# Tuning a nanobody against a Micromonospora C40 peptidase

The target is a C40 family peptidase from Micromonospora, and the binder is a 121-residue nanobody. All structures and binding effects here are model predictions, and experiments might show something different.

Target sequence: MTVRQRRVACGRAGELAKLEKLRLKVYGKGGGGPLRPAPCPAGYPGGPAGAAVKFACAQIGKIYVWGASGPDHFDCSGLTMAAWAKGGVSLPHSARQQHGVTKRVSRAELRAGDLVFYYGDLHYVAMYVGDGWVVHASQSGKPITMKRVDDGDINSYGRV

Starting design: QVQLVESGGGLVQAGDSLRLSCAASGLTISNYEMGWFRQAPGREREFVASILPDGTTYYGTDSVKGRFAISRDNAKNTMYLQMNSLKPEDTAVYYCAANRGGGSSRDQAYWGQGTQVTVSS

Structure prediction before any mutation:
């Protein structure tokens, strides 16, 4: 553990404990072996959504930086924007604007490459990668990682 | 009322240096994630550099690393961007910003009015 992982703002100790409990639930004891984090696919389908998912998964481990869109750092909407640029689609660097330019889909229609928007003010976006997982850039200083799609206050879903 | 005011822009030649200032009022900069962004005509506003409350710094691209340095003076409540070895591609309006909430998109920031930097070849 680095000093950076301990930099979570004062008063967030309970949040860190919740994140560690979730990590253990997802990866089990001894998580962090050489295996790829599930469920980023071992192979990706062709087409724009496959290119976007492949790119997003390749960014796992890079550090969130507010306002960044690559190549070394991303914020939440910067990650989805850069990923869909690999799919040949230009998205705005704003979660709210990405919501405005994507097609609404239902939870039942959700598929890899779709965007998941969180909170009533639409300040947060992640990319769905299948099997109930998203890849996301969460907050300053944290690595890009995966989380359960339902871990957060889901607003809606968007198809590029 | 939060106010961020950039200064120090101007017209310079390639290879020159400039130091931009962002004077803040209505907030204490050491409590905020502060950043510099730039926007060239016809392009999207892009991240240049940031400084976190604990003093950690980040830079946007390899092209600005080693040439640009973000810093702050907490006693003066002012953030700086030292820009060295300027290139014509650095030409842009430079904005300072304060992140209103942790982890939020830049849509939820306080923004300055911007200062023009023009680098001639």

Residues are numbered sequentially along each chain, with no antibody numbering scheme. The nanobody starts out wrapped around the target loop that bears Trp66. Binder residues Glu33, Phe37, Ala97, Asn99 and Ala109 surround that tryptophan, while Phe47 and Tyr58 cover neighboring surface. The binder's third hypervariable loop, CDR3, also forms hydrogen bonds to the target's Tyr64, His93 and Ser94.

Each design below is made from, and compared with, the best one so far, called the template.

## 1. R106I

The binder's Arg106, in CDR3, lies against the target's His93 and hydrogen-bonds to its backbone. The prediction places R106I above the template, and the change is carried forward.

Ile106 rests on the target's Trp66 and Gly67 instead, and the backbone hydrogen bond from binder Gly103 to target Tyr64 disappears. A compact, branched side chain probably suits this spot well enough to outweigh the lost bonds.

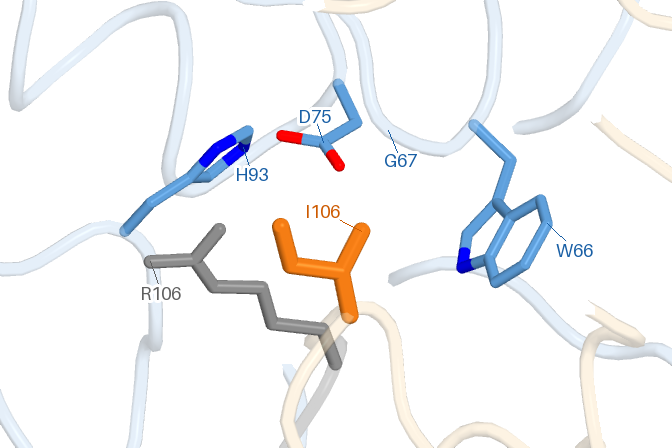
R106I near the target's Trp66, Gly67, Asp75 and His93, with the old side chain gray, the new one orange and target residues blue. In every panel, a dashed line is a polar contact in that particular model; the discussion ignores those that don't recur across predictions.

## 2. I106Y

This design replaces the binder's Ile106, which contacts the target's Trp66 and Gly67, with tyrosine. The modelled complex is likely looser than the template's, so isoleucine stays.

Tyr106 touches Gly67 and His93 but gives up Trp66. Its ring may be too long to settle beside the tryptophan.

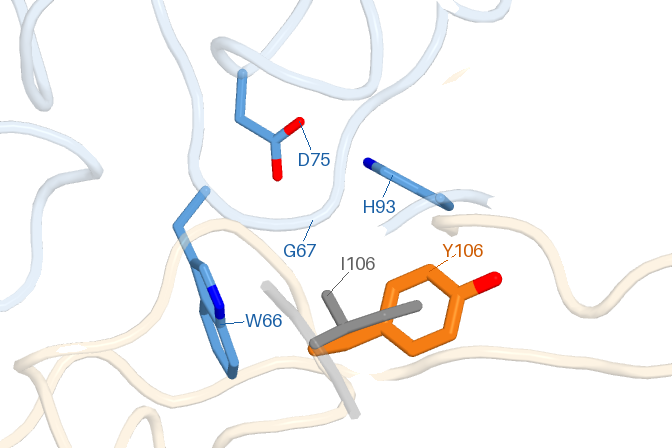
I106Y with the target's Trp66, Gly67, Asp75 and His93.

## 3. N31G + N99Y

The binder's Asn31, in CDR1, has no lasting target contact, whereas Asn99, in CDR3, sits against the target's Trp66. Grafting N31G + N99Y onto the template greatly loosens its predicted grip, and the pair is dropped.

Gly31 makes no steady contact either. Tyr99 still meets Trp66, but the nanobody shifts: its Trp111 reaches Trp66, its Glu33 leaves that residue, and its Phe47 leaves the target's Gly67. Crowding by tyrosine is plausible, although the glycine could also be responsible.

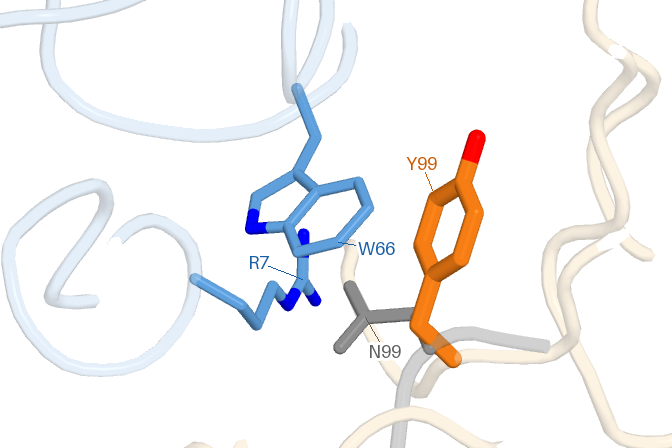
N99Y with the target's Arg7 and Trp66, the old binder superimposed on the new pose.

## 4. Y58R

The binder's Tyr58, in CDR2, lies across the target's Ile63, Val65 and His73, and here becomes arginine. In terms of predicted binding, Y58R is a large step backward, and the template is retained.

The model finds no reliable placement for this nanobody, so there are no new contacts to read. A flexible, charged side chain is probably a poor substitute for an aromatic ring on this largely nonpolar patch.

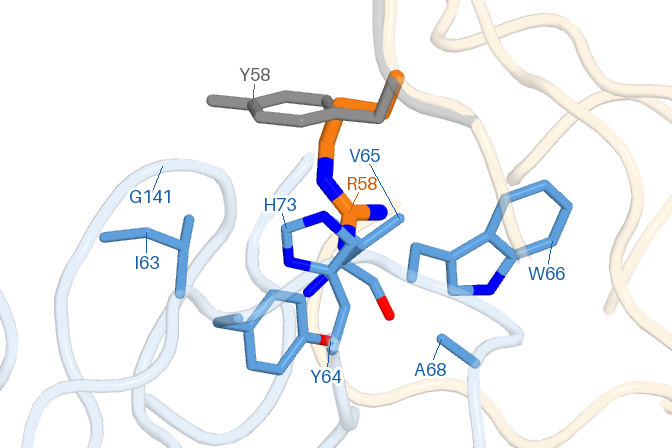
Y58R overlaid on the template's pose, with target residues including Ile63, Val65 and His73.

## 5. L52N

Leu52, in the binder's CDR2, only grazes the target's Ser140. The L52N change severely compromises computed affinity and is set aside.

No trustworthy complex emerges, and so light a contact does not explain the loss. Leucine may help support the binder's own loops.

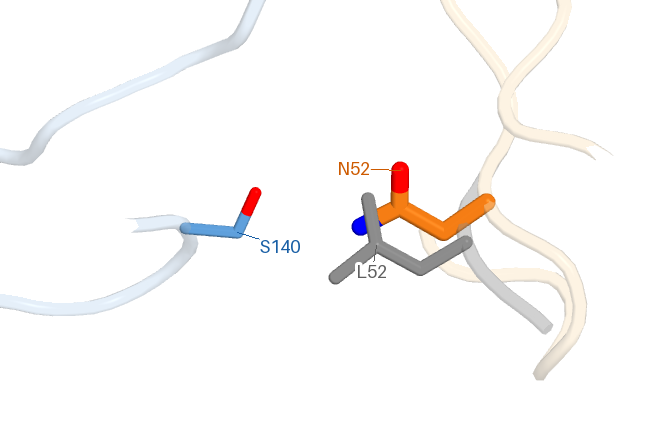
L52N beside the target's Ser140.

## 6. S104Q + S105E

In CDR3, the binder's Ser104 brushes several target residues, including Tyr64, Trp66 and Cys76, while Ser105 hydrogen-bonds to the target's Ser94. S104Q + S105E is expected to improve binding, and this design becomes the template.

Gln104 only skims the target's Trp66, Arg96 and Asp121. Glu105 lies against Ser94 and Ala95 and hydrogen-bonds to Ser77 and the Ala95 backbone. These bonds may offset the cost of bringing its negative charge near the target's Asp75. Glutamate makes the more visible contacts, but the credit belongs to the pair, since neither change is made alone.

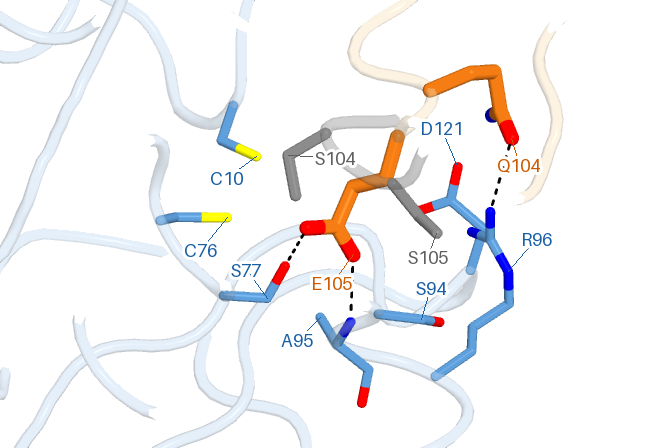
S104Q and S105E among target residues including Ser77, Ser94, Ala95, Arg96 and Asp121.

## 7. Y59F

The binder's Tyr59, in CDR2, makes only glancing contact with the target's His73. The model puts Y59F about level with the template, which keeps its tyrosine.

Phe59 touches His73 just as lightly. The hydroxyl that distinguishes the two rings appears to contribute little.

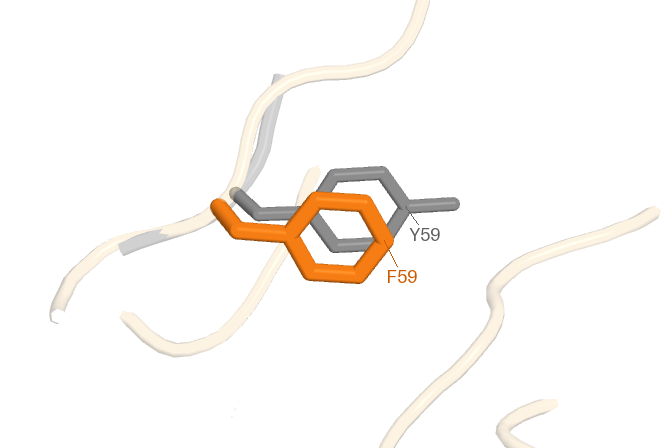
Y59F, with no target residue close enough to be drawn.

## 8. N31K + Y59F

Here the binder's Asn31, which has no steady target partner, becomes lysine, and Tyr59, at the fringe of the target's His73, again becomes phenylalanine. The predicted complex is likely no different in strength from the template's, and neither change is adopted.

Lys31 finds no partner, and Phe59 still just brushes His73. Since Y59F alone is neutral, the added charge seems to matter little this far from the contact surface.

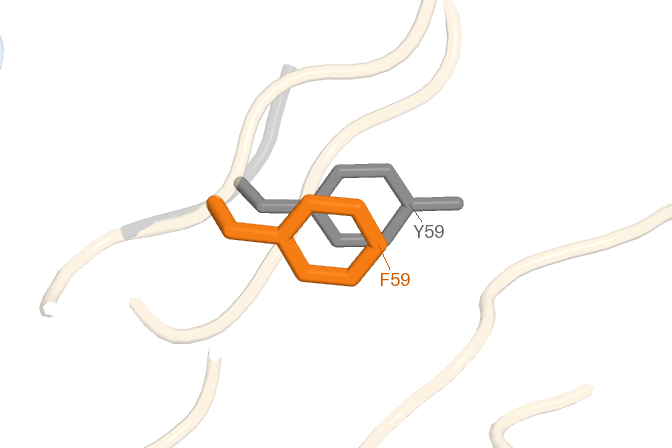
The Y59F change of this design, with no target residue near enough to show.

## 9. I106T

In the current template, the binder's Ile106 contacts the target's Trp66, Gly67 and His93. Introducing I106T improves the modelled grip, making this the new template.

Thr106 keeps only the Trp66 contact. The nanobody shifts, and its Gln104 gains a hydrogen bond to the target's Asp121. Threonine branches at the beta carbon like isoleucine but is smaller, which may let CDR3 settle better. A change can thus pay off through a neighbor while making fewer contacts itself.

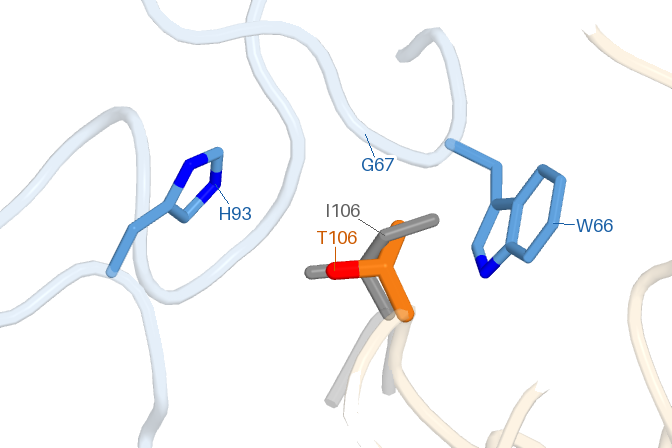
I106T with the target's Trp66, Gly67 and His93.

## 10. Y58H + Q108I

The binder's Tyr58 covers the target's Ile63, Val65 and His73, while Gln108, in CDR3, lightly touches the target's Arg96. For predicted binding, Y58H + Q108I is a major setback, and the template stands.

The model cannot place this binder with confidence. Histidine's smaller, more polar ring may cover the patch poorly, consistent with Y58R, but a cost from Q108I cannot be excluded.

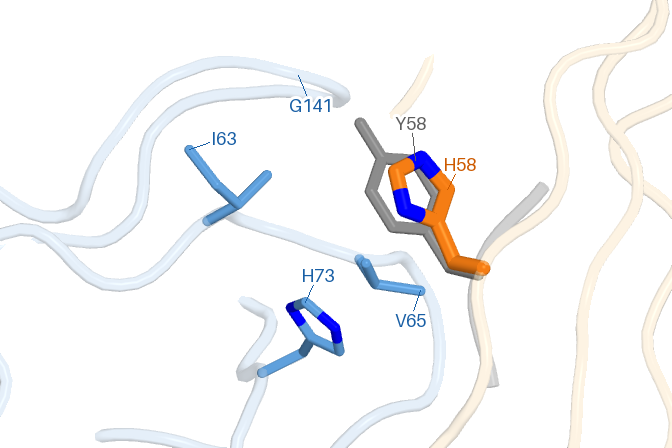
Y58H with the target's Ile63, Val65, His73 and Gly141.

## 11. G35K

Gly35, at the end of the binder's CDR1, is in marginal contact with the target's Trp66. The G35K change sharply reduces predicted affinity and is not kept.

No dependable pose results. Glycine's lack of a side chain probably leaves room for Trp66, and lysine would put both bulk and charge into that space.

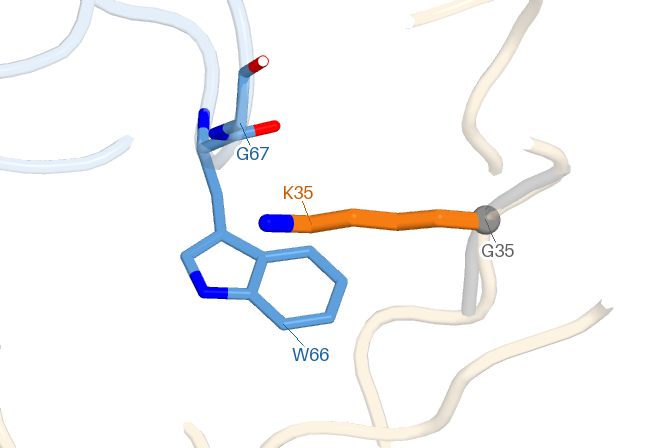
G35K overlaid on the template's pose, with the target's Trp66 and Gly67.

## 12. N99D + G101R

In the binder's CDR3, Asn99 rests against the target's Trp66, and Gly101 has no persistent target contact. N99D + G101R is expected to weaken binding greatly, so the template is unchanged.

The binder's position becomes uncertain. Aspartate may place an unwelcome charge beside the tryptophan, or arginine may prevent a loop shape that glycine allows. This design cannot separate the two.

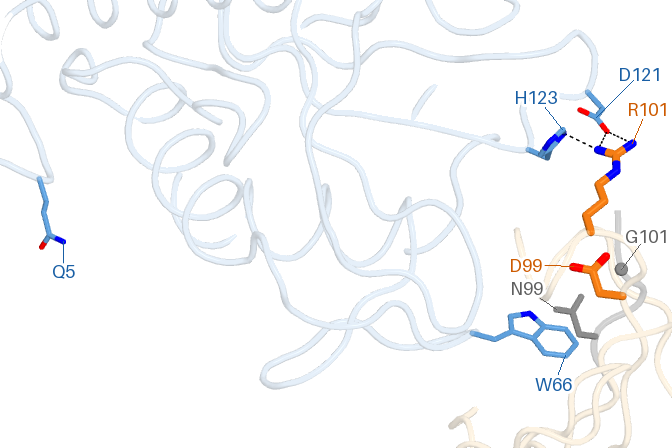
N99D and G101R with the target's Gln5, Trp66, Asp121 and His123.

## 13. Y58D + Q104K

The binder's Tyr58 spans the target's Ile63, Val65 and His73. Its Gln104 has a backbone hydrogen bond with the target's Trp66 and also hydrogen-bonds to Asp121. The calculation ranks Y58D + Q104K far below the template, and both changes are discarded.

The model offers no convincing complex. Aspartate on a nonpolar patch is a likely liability, in keeping with the other changes at position 58. Lysine could in principle pair with Asp121, but its own effect is unknown.

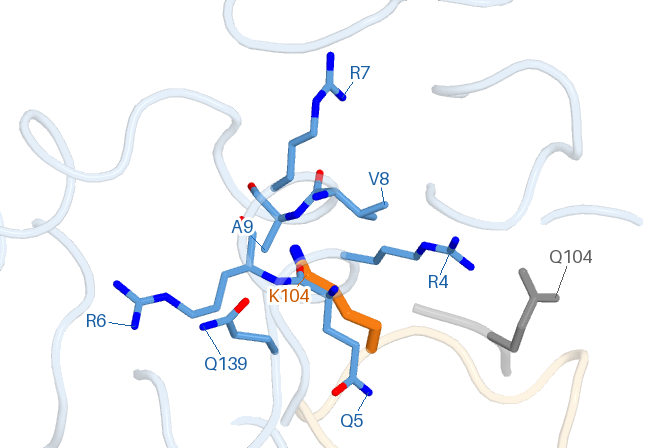
Q104K overlaid on the template's pose, with target residues including Arg4, Gln5, Arg6, Arg7 and Gln139.

## 14. Q104W

This time the binder's Gln104, with its hydrogen bonds to the target's Trp66 and Asp121, is changed alone. The modelled complex bearing Q104W is likely much looser than the template's, so glutamine remains.

The nanobody moves, and Trp104 only grazes the target's Tyr64 and Trp66, forming neither bond. A bulky ring system apparently cannot reproduce the fit of the slender, polar glutamine.

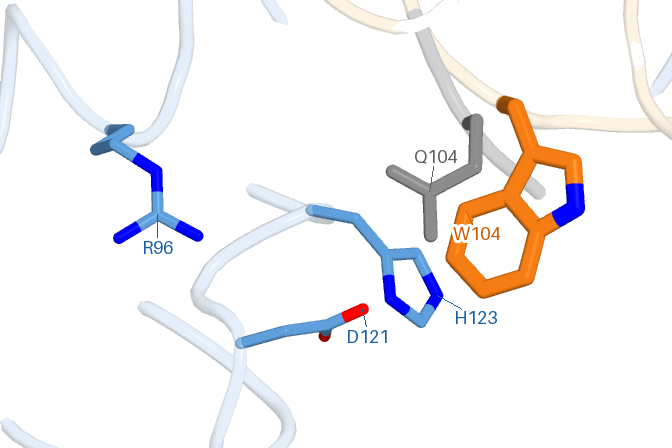
Q104W with the target's Arg96, Asp121 and His123.

## 15. Q104Y + T106S

The binder's Gln104 bonds to the target's Trp66 and Asp121, and its Thr106 leans on Trp66. Adding Q104Y + T106S to the template loosens the computed grip considerably, and the pair is left behind.

In a shifted pose, Tyr104 lies against the target's His123 without glutamine's bonds, while Ser106 still meets Trp66. Binder Leu52 now presses on target Ser140, and binder Glu105 on target Cys76, evidently without compensating. The ring at 104, the missing methyl group at 106, or both could be responsible.

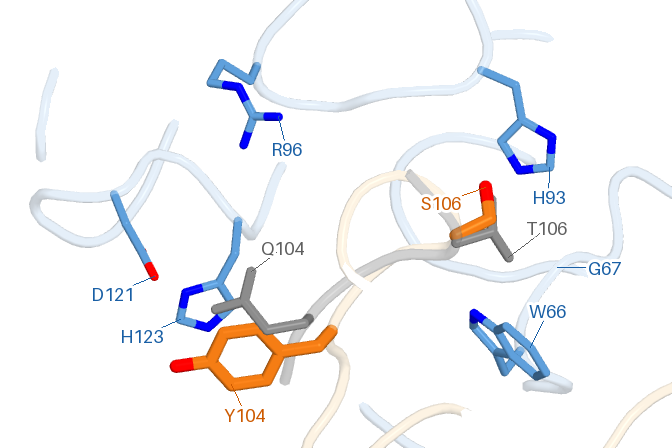
Q104Y and T106S with target residues including Trp66, Asp121 and His123.

## 16. D107N

The binder's Asp107, in CDR3, hydrogen-bonds to the target's Ser94 and forms a salt bridge with Arg96. D107N is a long step back in predicted binding, and aspartate is retained.

Asn107 makes only faint contact with either partner. The pose shifts, and binder Gln104 loses its bond to target Asp121. Because asparagine is nearly the same shape as aspartate, the negative charge is probably what anchors this part of the loop.

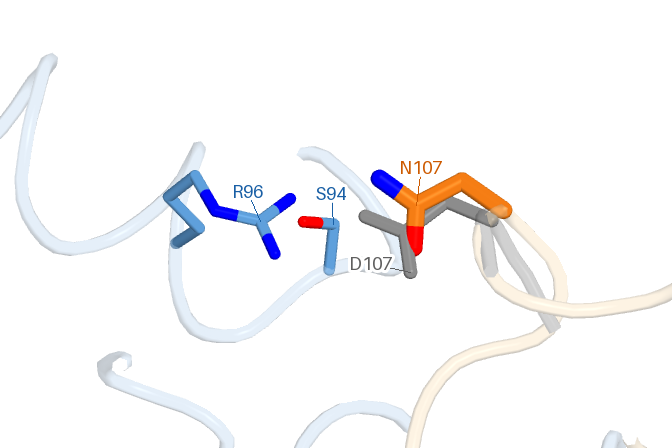
D107N with the target's Ser94 and Arg96.

## 17. T106A

The binder's Thr106, which sits against the target's Trp66, is trimmed to alanine. The T106A change strongly compromises modelled affinity, so threonine stays.

Ala106 still touches Trp66, but the nanobody shifts. Its Gln104 loses the bonds to Trp66 and Asp121, and its Phe47 leaves the target's Gly67, although Leu52 gains firmer contact with the target's Ser140. Alanine may be too small to hold the loop in position.

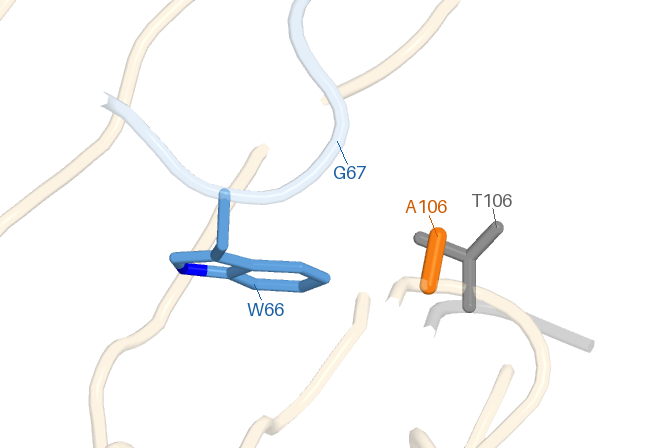
T106A with the target's Trp66 and Gly67.

## The best design and what the target favors

The best design overall is design 9, which carries S104Q + S105E + R106T relative to the start. It is predicted to bind far better than the starting nanobody, and its interface is modelled with confidence.

Final design: QVQLVESGGGLVQAGDSLRLSCAASGLTISNYEMGWFRQAPGREREFVASILPDGTTYYGTDSVKGRFAISRDNAKNTMYLQMNSLKPEDTAVYYCAANRGGGQETDQAYWGQGTQVTVSS

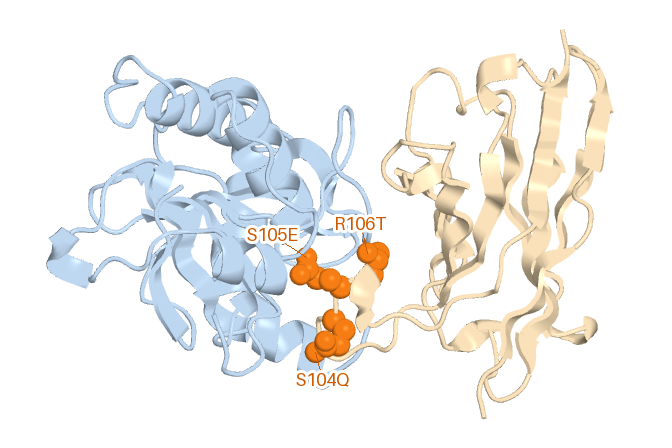
The whole final complex, with the target pale blue, the binder pale orange and the side chains that differ from the start as orange spheres.

The predictions favor a binder that encloses the target's Trp66, here using Glu33, Phe37, Ala97, Asn99, Thr106 and Ala109, with Gly35 leaving room. Binder position 106 does best with a small, beta-branched side chain: threonine beats isoleucine, which beats arginine and tyrosine, while alanine falls well short of threonine. Alongside, binder Phe47 covers the target's Val65, Gly67 and Ala68, and Tyr58 covers Ile63, Val65 and His73. Every design replacing that tyrosine fares much worse, although only arginine is tried alone.

The polar part of the site favors well-placed bonding partners in CDR3: glutamine at 104 for the target's Asp121, glutamate at 105 for Ser77 and the Ala95 backbone, and a negative charge at 107 for Ser94 and Arg96.

Binder positions 31 and 59 tolerate lysine and phenylalanine, respectively, without gain. The predictions argue against bulky rings at 104, a long charged side chain at 35, asparagine at 52 and neutralizing Asp107. Replacing Asn99 also looks risky, though that evidence comes only from paired changes.